# Nanobody variants against a Ner DNA-binding domain protein

The target is a Ner winged helix-turn-helix DNA-binding domain-containing protein from Hyphomicrobiales.

Target sequence: MHRARIADKAAKLRLDEINRIKARLNVAGLTLLAIDREYGLPRGTAGNTLQQANLAGERAIAAALKTRPHLLWRSRYHPDGQRRAPQPPENYQRPPNMEKRRLESSGTREAA

Starting nanobody, numbered sequentially along the chain: EVQLVESGGRLVRTGGSLRLSCAASGFTSSLKRMGWFRQAPGKEREVVAAINLVIGVPWHADSVKGRFTISRDNAKNTVYLQMNSLKPEDTAVYYCAAQTTFRFPEYSPKYWGQGTQVTVSS

The predicted pose of the binder on its target:
């Protein structure tokens, strides 16, 4: 249905964000735990921030990568740099696995 | 080489509001976190609120969340604690504190103010 296709697109966006950020961290030689320590975050905050909206983690990861949060998370920030307020509720949960999500809701659709 | 001066503590009635200020001077560019601790008579000092000066994110203890708000004014090197819906159990000496490093698991501020008394009457 139309709503299921919109949700799939939103989940794909968030999964793509995670992969791009992980790749940039790897190239920069940074670990998420090191970001926690450098920016004064509770242990695990930066890692959780890849999965769920967290203002402190977003600012810390962006600072570590020498960029701005809106350039990392289109799902969480408007193009002009303002953080979405309120965040879409799904941003406070792990993005669903596209294969698992389709199996649970309507049947199997192979991602290409 | 950093000095912290608190102001704003006074007697207020239950349900009242109060704003504390902490002005930092000296080598303030080294500061990474500023916050507020409080100590009631016969109790251990406890952290109330803090603000990460590097990323600009506040934190509040559960006991004050929704009632107290920490904020800062970078132009004046000043941190504020807005205290609303005050209760007798908020009665304490409130200390401004500052840290020059993010060491975990222990928040151990390097610099302390002299404290300001907040008293909340029944």
């Amino acid at each position: 249905m139309h709503r299921a296709r919109i949700a799939d697109k939103a989940a794909k966006l968030r999964l793509d964000e995670i992969n791009r950020i992980k790749a940039r961290l790897n190239v920069a030689g940074l670990t998420l735990l090191a970001i926690d320590r450098e920016y004064g975050l509770p242990r695990g905050t930066a890692g959780n921030t890849l999965q769920q909206a967290n203002l402190a983690g977003e600012r810390a990861i962006a600072a570590a990568l020498k960029t701005r949060p809106h350039l990392l998370w289109r799902s969480r920030y408007h193009p002009d740099g303002q953080r979405r307020a309120p965040q879409p509720p799904e941003n406070y949960q792990r993005p669903p696995n596209m294969e698992k999500r389709r199996l649970e809701s309507s049947g199997t659709r192979e991602a290409a | 080489e950093v000095q912290l001066v608190e102001s704003g503590g006074r007697l207020v009635r239950t349900g009242g509001s109060l704003r504390l200020s902490c002005a930092a001077s000296g080598f303030t560019s080294s500061l990474k976190r500023m916050g507020w601790f409080r100590q009631a008579p016969g109790k251990e000092r406890e952290v109330v609120a803090a603000i990460n000066l590097v990323i600009g994110v506040p934190w509040h203890a559960d006991s004050v969340k929704g009632r107290f708000t920490i904020s800062r004014d970078n132009a004046k090197n000043t941190v504020y604690l807005q205290m609303n819906s005050l209760k007798p159990e908020d009665t304490a000496v409130y200390y401004c504190a500052a840290q020059t490093t993010f060491r975990f698991p222990e928040y151990s501020p390097k610099y302390w103010g002299q404290g300001t008394q907040v008293t909340v009457s029944s």

Every structure and every effect on binding described here is a computed prediction, not a measurement.

## I55F+V57I

True or false: I55F+V57I makes the nanobody a weaker binder than the reference, the best design so far, which here is the starting sequence.

Result: True, predicted binding is far weaker. In the reference, CDR2 residues I55 and V57 both rest against target A56, and I55 also lies against target R59 and hydrogen-bonds to it through its own backbone. The candidate has no reliable docked position. Both side chains grow, so crowding is plausible, but this pair cannot show which mutation is responsible.

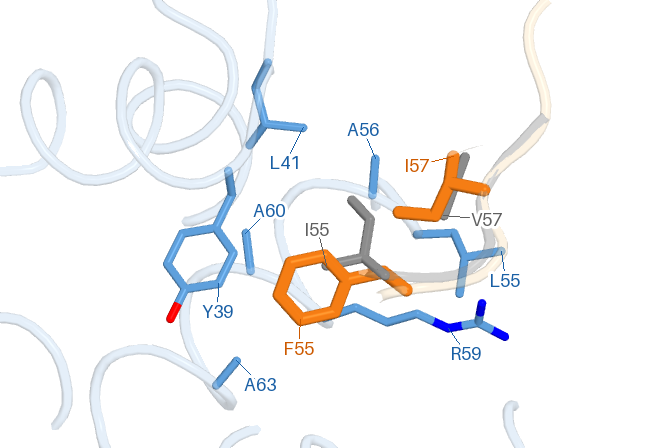
I55F+V57I laid onto the reference pose, with old side chains gray, new ones orange and target residues, including Y39, A56 and R59, blue. In every panel, a dashed line is a polar contact in that particular model; the text counts only contacts that most of the models share.

## G56D

Does G56D reduce the binder's affinity for the target?

Result: No, predicted affinity increases. Binder G56, in CDR2, only grazes target R59, whereas D56 forms a hydrogen bond to it through the binder's backbone. Replacing flexible glycine may steady the loop in a shape suited to that bond. A negative charge near arginine could also help, although no salt bridge is modelled. G56D is carried forward in the new reference.

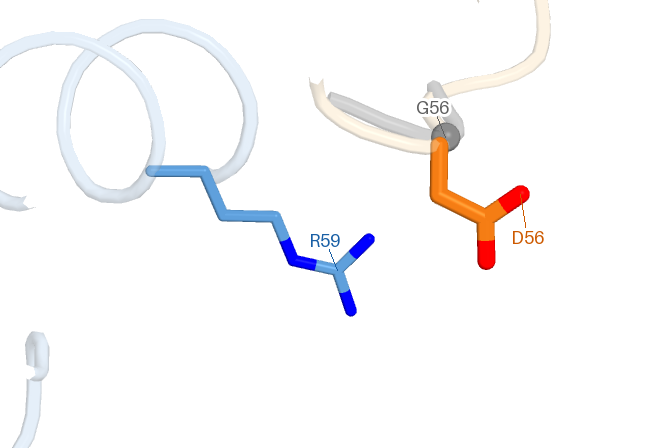
G56D beside target R59.

## R33F

Would R33F leave the nanobody binding any differently from the reference?

Result: Yes, it is expected to bind far more weakly. Binder R33, in CDR1, hydrogen-bonds to the backbone of G40 in a target loop. With phenylalanine there, the complex cannot be modelled with confidence. The ring has no hydrogen-bond donor, which probably leaves it unable to do the work of arginine's polar tip.

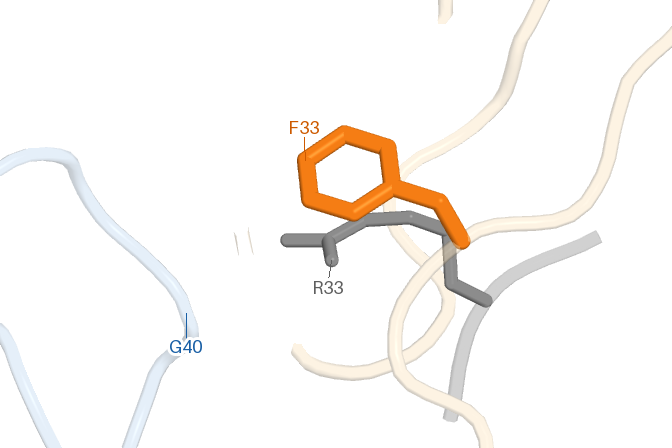
R33F beside target G40.

## D56E+V57Y

Does D56E+V57Y leave the target bound more firmly than the reference does?

Result: No, less firmly in the prediction. Binder E56 keeps the backbone hydrogen bond to target R59, and Y57 touches target L55 as well as the A56 that valine already reaches. The wider contact brings no net benefit. Tyrosine may be too bulky or glutamate may suit the loop less well, but the contacts do not settle this.

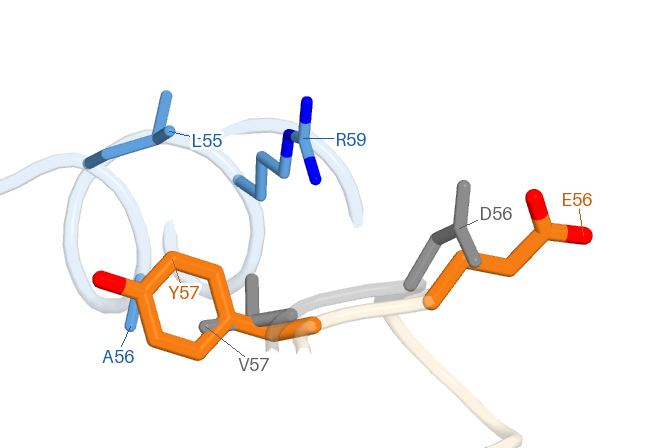
D56E+V57Y with target L55, A56 and R59.

## D56Q+E106I

Is D56Q+E106I predicted to be an improvement on the reference?

Result: No, the two are roughly equal. Neutral Q56 makes the same backbone hydrogen bond to target R59 as aspartate, and binder position 106, in CDR3, has no lasting target contact before or after. This suggests that a negative charge at binder position 56 is dispensable, unless the mutations offset each other. The reference keeps D56 and E106.

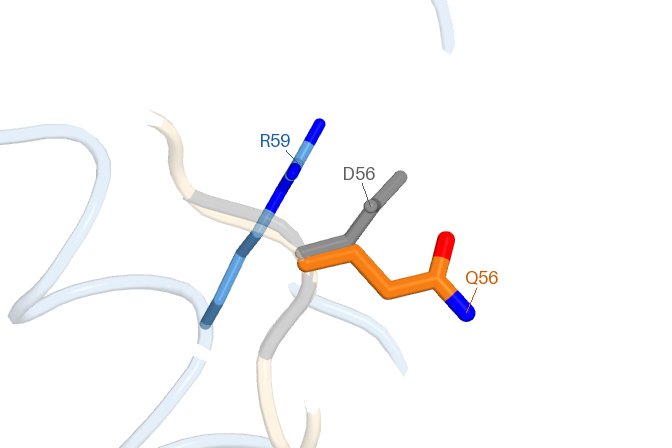
D56Q beside target R59.

## D56Y+E106V

True or false: D56Y+E106V makes the nanobody a weaker binder of the target.

Result: True, computed binding weakens. Binder Y56 retains its backbone hydrogen bond to target R59, but neighbouring I55 loses its own. V106, like the glutamate it replaces, makes no steady contact. The large ring may disturb the CDR2 backbone, although a contribution from E106V cannot be excluded.

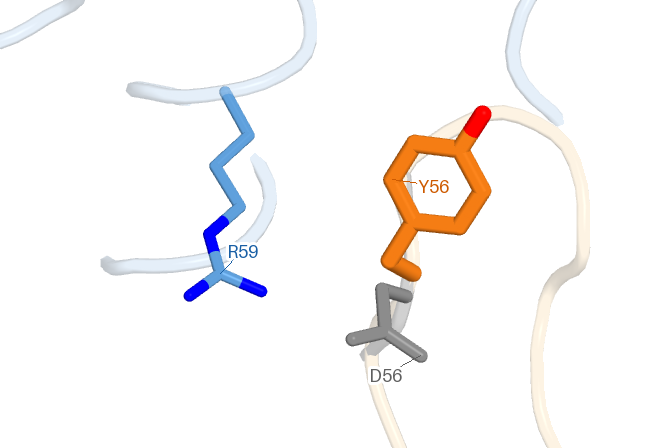
D56Y beside target R59.

## R33Y

Does R33Y reduce the binder's affinity for the target?

Result: Yes, predicted affinity falls sharply. The reference's hydrogen bond from R33 to the backbone of target G40 gives way to a complex with no dependable arrangement. Tyrosine can donate a hydrogen bond, so a donor alone appears insufficient. Arginine's reach, flexibility or positive charge may also be needed.

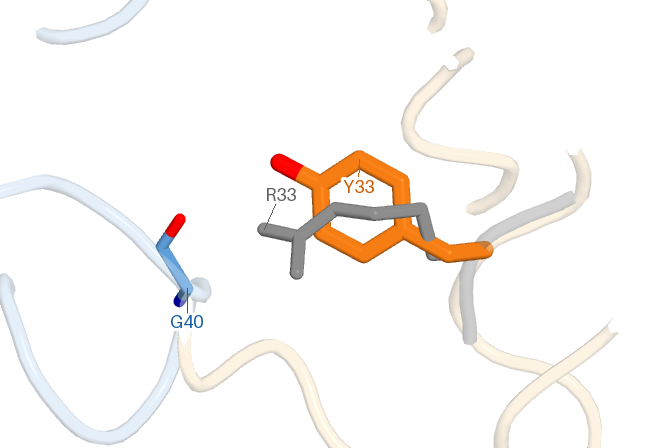
R33Y laid onto the reference pose near target G40.

## N52F

Would N52F change how strongly the nanobody binds?

Result: Yes, modelled binding is far weaker. Binder N52, in CDR2, hydrogen-bonds to the backbone of target Y39, while the candidate cannot be placed reliably. A small amide suits a close approach to a polar backbone. Phenylalanine cannot make that bond and probably needs more room than is available.

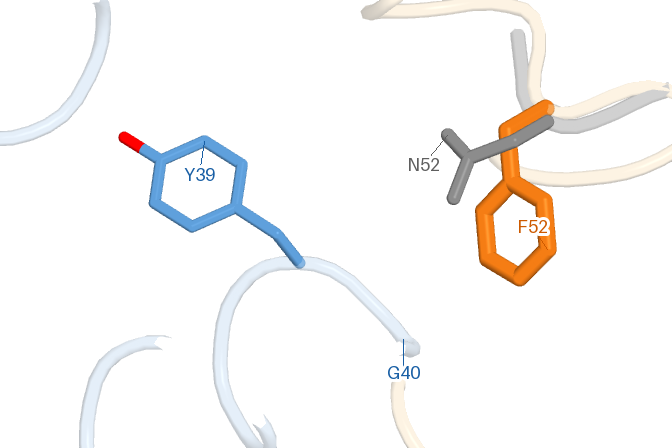
N52F laid onto the reference pose near target Y39 and G40.

## R33L+E106D

Is R33L+E106D expected to improve on the reference?

Result: No, it is a large predicted step backward, and no convincing pose emerges. Leucine is shorter than arginine and nonpolar, so it cannot supply the hydrogen bond to target G40. Because binder E106 has no steady contact to lose, R33L is the likelier cause, though it is not tested alone.

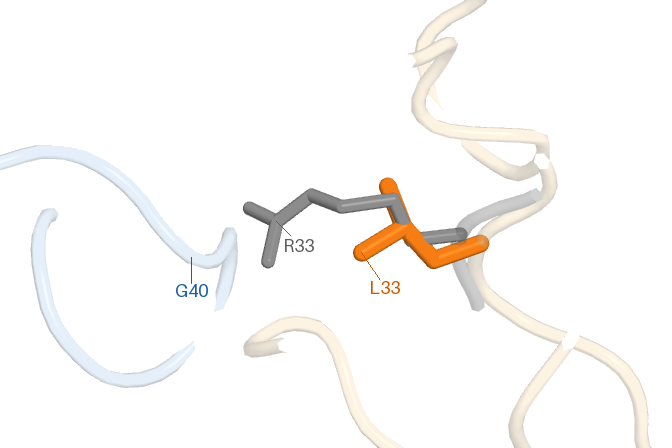
R33L beside target G40.

## I55F

True or false: I55F on its own makes the nanobody a weaker binder.

Result: True, it is predicted to be far weaker. In the current reference, binder I55 nestles among target Y39, A56, R59 and A60, with its backbone bonded to R59. Phenylalanine leaves the docking uncertain even with binder V57 unchanged. Both isoleucine and phenylalanine are hydrophobic, so the difficulty is probably the size or shape of the ring against this helical surface.

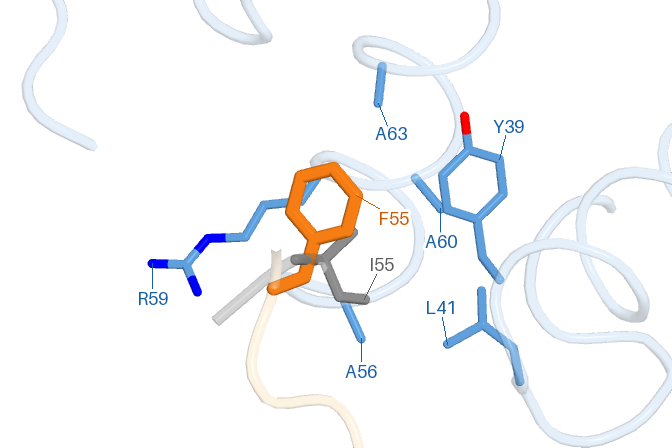
I55F among target Y39, L41, A56, R59, A60 and A63.

## V57T

Does V57T lower the binder's affinity?

Result: Yes, computed affinity decreases. Binder V57 sits against target A56, and T57 keeps that contact while also meeting target R59. Threonine has nearly the shape of valine but exchanges a methyl group for a hydroxyl. No new hydrogen bond to the target appears, so the polar group may be poorly compensated beside the nonpolar alanine.

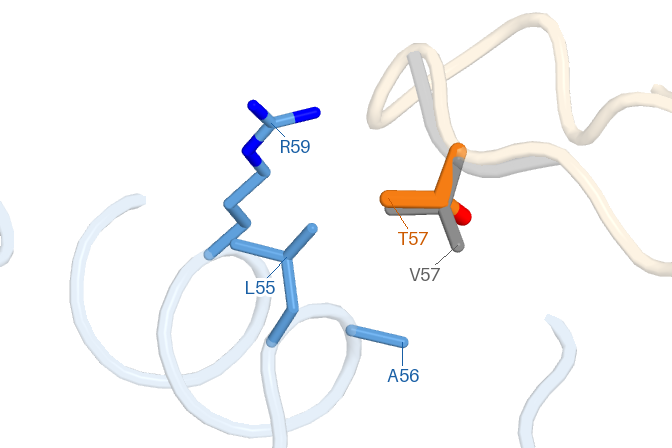
V57T with target L55, A56 and R59.

## F104G+K110D

Is the target held more firmly with F104G+K110D than with the reference?

Result: Yes, more firmly according to the prediction. Neither CDR3 residue contacts the target consistently in the reference. Afterwards G104 just brushes target G40, D110 still makes no steady contact, and binder P105 comes to rest against target P42. Removing the ring may let the loop settle so that the prolines meet, but the charge reversal at 110 could also contribute. Both mutations join G56D in the reference.

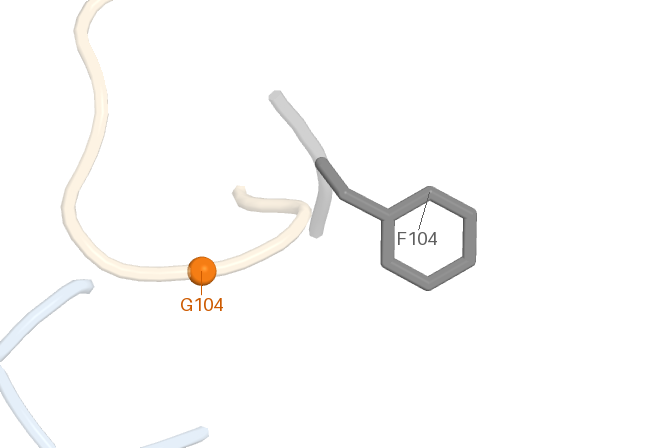
F104G, with the old binder laid onto the new pose and no target residue close enough to be drawn.

## I55L+F102Y

Would I55L+F102Y bind any differently from the reference?

Result: Yes, it is predicted to bind more weakly. The leucine at binder position 55 keeps the backbone hydrogen bond and the contacts with target Y39, R59 and A60, but trades target A56 for L41. In CDR3, Y102 covers target E38, Y39 and G40 just as F102 does. The shifted packing hints that isoleucine's branching fits better, although the added hydroxyl at 102 may carry its own cost.

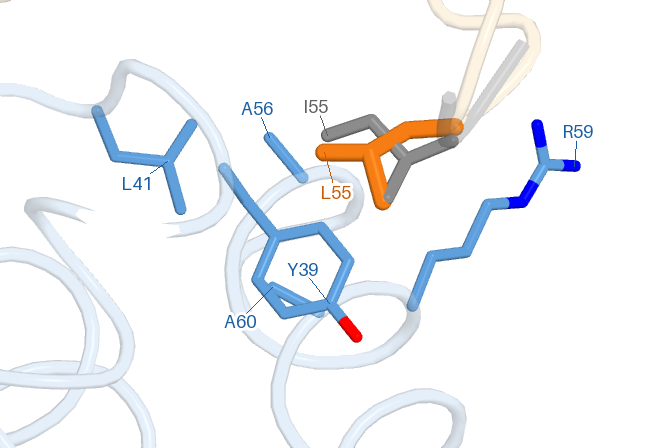
I55L among target Y39, L41, A56, R59 and A60.

## I55D

Does the prediction rate I55D as an improvement on the reference?

Result: No, it is a large step backward. Binder I55's packing against target Y39, A56, R59 and A60 is replaced by a complex with no trustworthy pose. Aspartate might look like a partner for target R59, but much of this patch is nonpolar. Burying a charge there while giving up hydrophobic contact is likely to be costly.

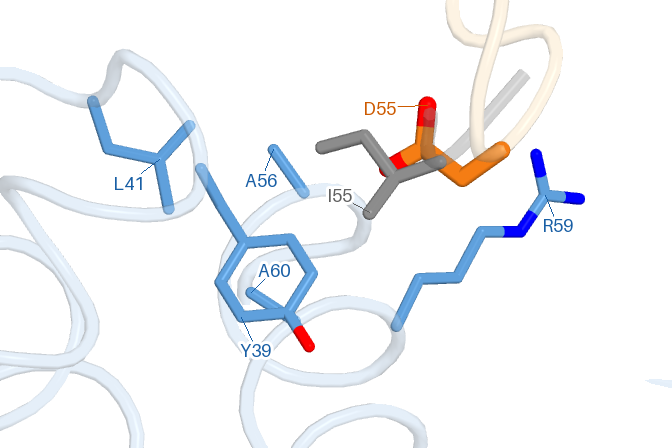
I55D laid onto the reference pose among target Y39, L41, A56, R59 and A60.

## I55W

True or false: I55W weakens the nanobody's binding to the target.

Result: True, modelled binding becomes far weaker. The candidate finds no well-defined position on the target. Tryptophan offers ample hydrophobic surface, but its rigid double ring probably cannot fit where isoleucine sits between target Y39 and the helix bearing A56 and A60. This agrees with the outcome for phenylalanine.

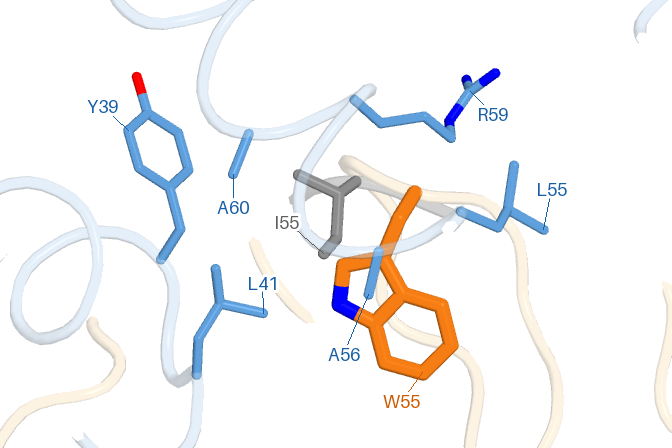
I55W among target Y39, L41, L55, A56, R59 and A60.

## R33E

Does R33E reduce the binder's affinity for the target?

Result: Yes, expected affinity drops steeply. Binder E33 makes no lasting contact, so the hydrogen bond to target G40 is gone, and binder P105 also parts from target P42. Glutamate's carboxylate cannot donate a hydrogen bond to a backbone carbonyl as arginine can. The loss in CDR3 suggests that R33 helps position the binder along this whole target loop.

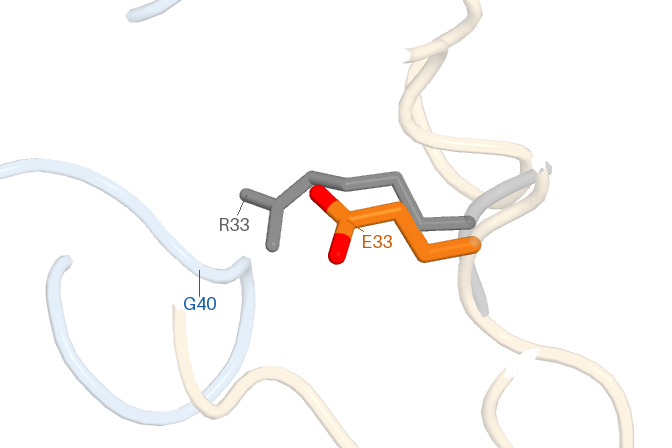
R33E beside target G40.

## G104H

Would G104H alter binding relative to the reference?

Result: Yes, predicted binding is weaker. Binder G104's light touch on target G40 disappears with histidine, as does the contact between binder P105 and target P42. That proline contact is thus absent with either phenylalanine or histidine at 104. Since D110 is unchanged here, glycine's small size or backbone freedom seems to be what permits it.

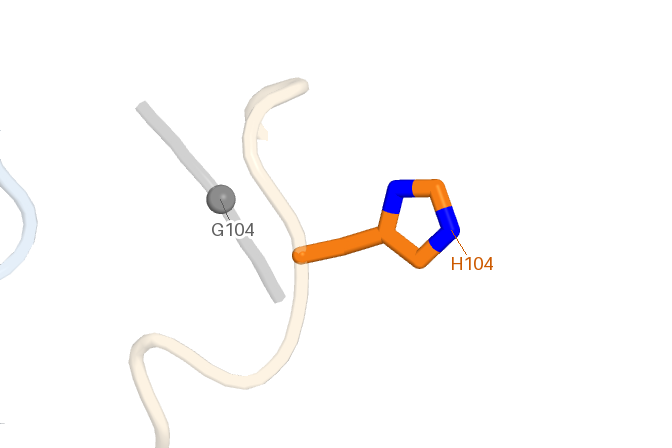
G104H, with no target residue close enough to be drawn.

## Y107F

Is Y107F predicted to be an improvement on the reference?

Result: Yes, it is an improvement. Binder position 107, in CDR3, has no persistent target contact as either tyrosine or phenylalanine, so the contacts do not explain the gain. Removing the hydroxyl might affect how the loop sits against the rest of the nanobody, but that is conjecture. Y107F is carried forward.

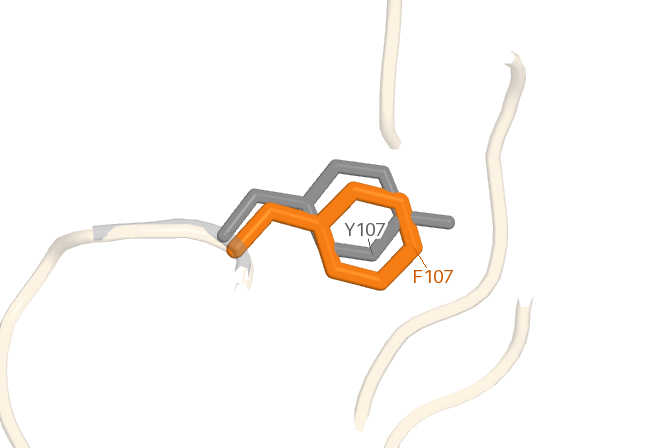
Y107F, with no target residue near enough to be shown.

## G56D+F104G+Y107F+K110D

The best design overall combines these four mutations. It is predicted to bind far better than the starting nanobody, and its interface is modelled with confidence.

Final sequence: EVQLVESGGRLVRTGGSLRLSCAASGFTSSLKRMGWFRQAPGKEREVVAAINLVIDVPWHADSVKGRFTISRDNAKNTVYLQMNSLKPEDTAVYYCAAQTTFRGPEFSPDYWGQGTQVTVSS

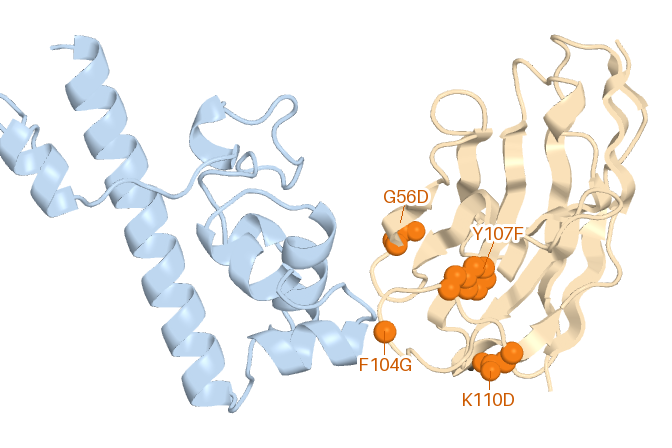
The whole final complex, with the target pale blue, the binder pale orange and the side chains that differ from the start as orange spheres.

## What the predictions favor against this target

The site consists of target E38 and Y39 at the end of a helix, the following loop from G40 to P42, and a helical face bearing A56, R59 and A60. Where the target offers its backbone, the predictions favor polar binder side chains: R33 for target G40 and N52 for target Y39. Aromatic replacements fare very poorly at both positions, as does glutamate at 33.

On the helical face, they favor compact, branched hydrophobic residues, above all binder I55, with V57 against target A56. Rings or a negative charge at 55 and threonine at 57 are best avoided. Binder position 56 bonds to target R59 through its backbone, with aspartate preferred to glycine and glutamine apparently acceptable. Binder V54, which is never varied, lies against target Y39, and the ring of F102 covers target E38 to G40.

In CDR3, the predictions favor glycine at 104, which appears to let P105 reach target P42, and phenylalanine at 107 for reasons the contacts do not reveal. D110 is retained without evidence of its own effect. Across the site, the predictions favor preserving the hydrogen bonds and the close fit over adding bulk to touch more of the target.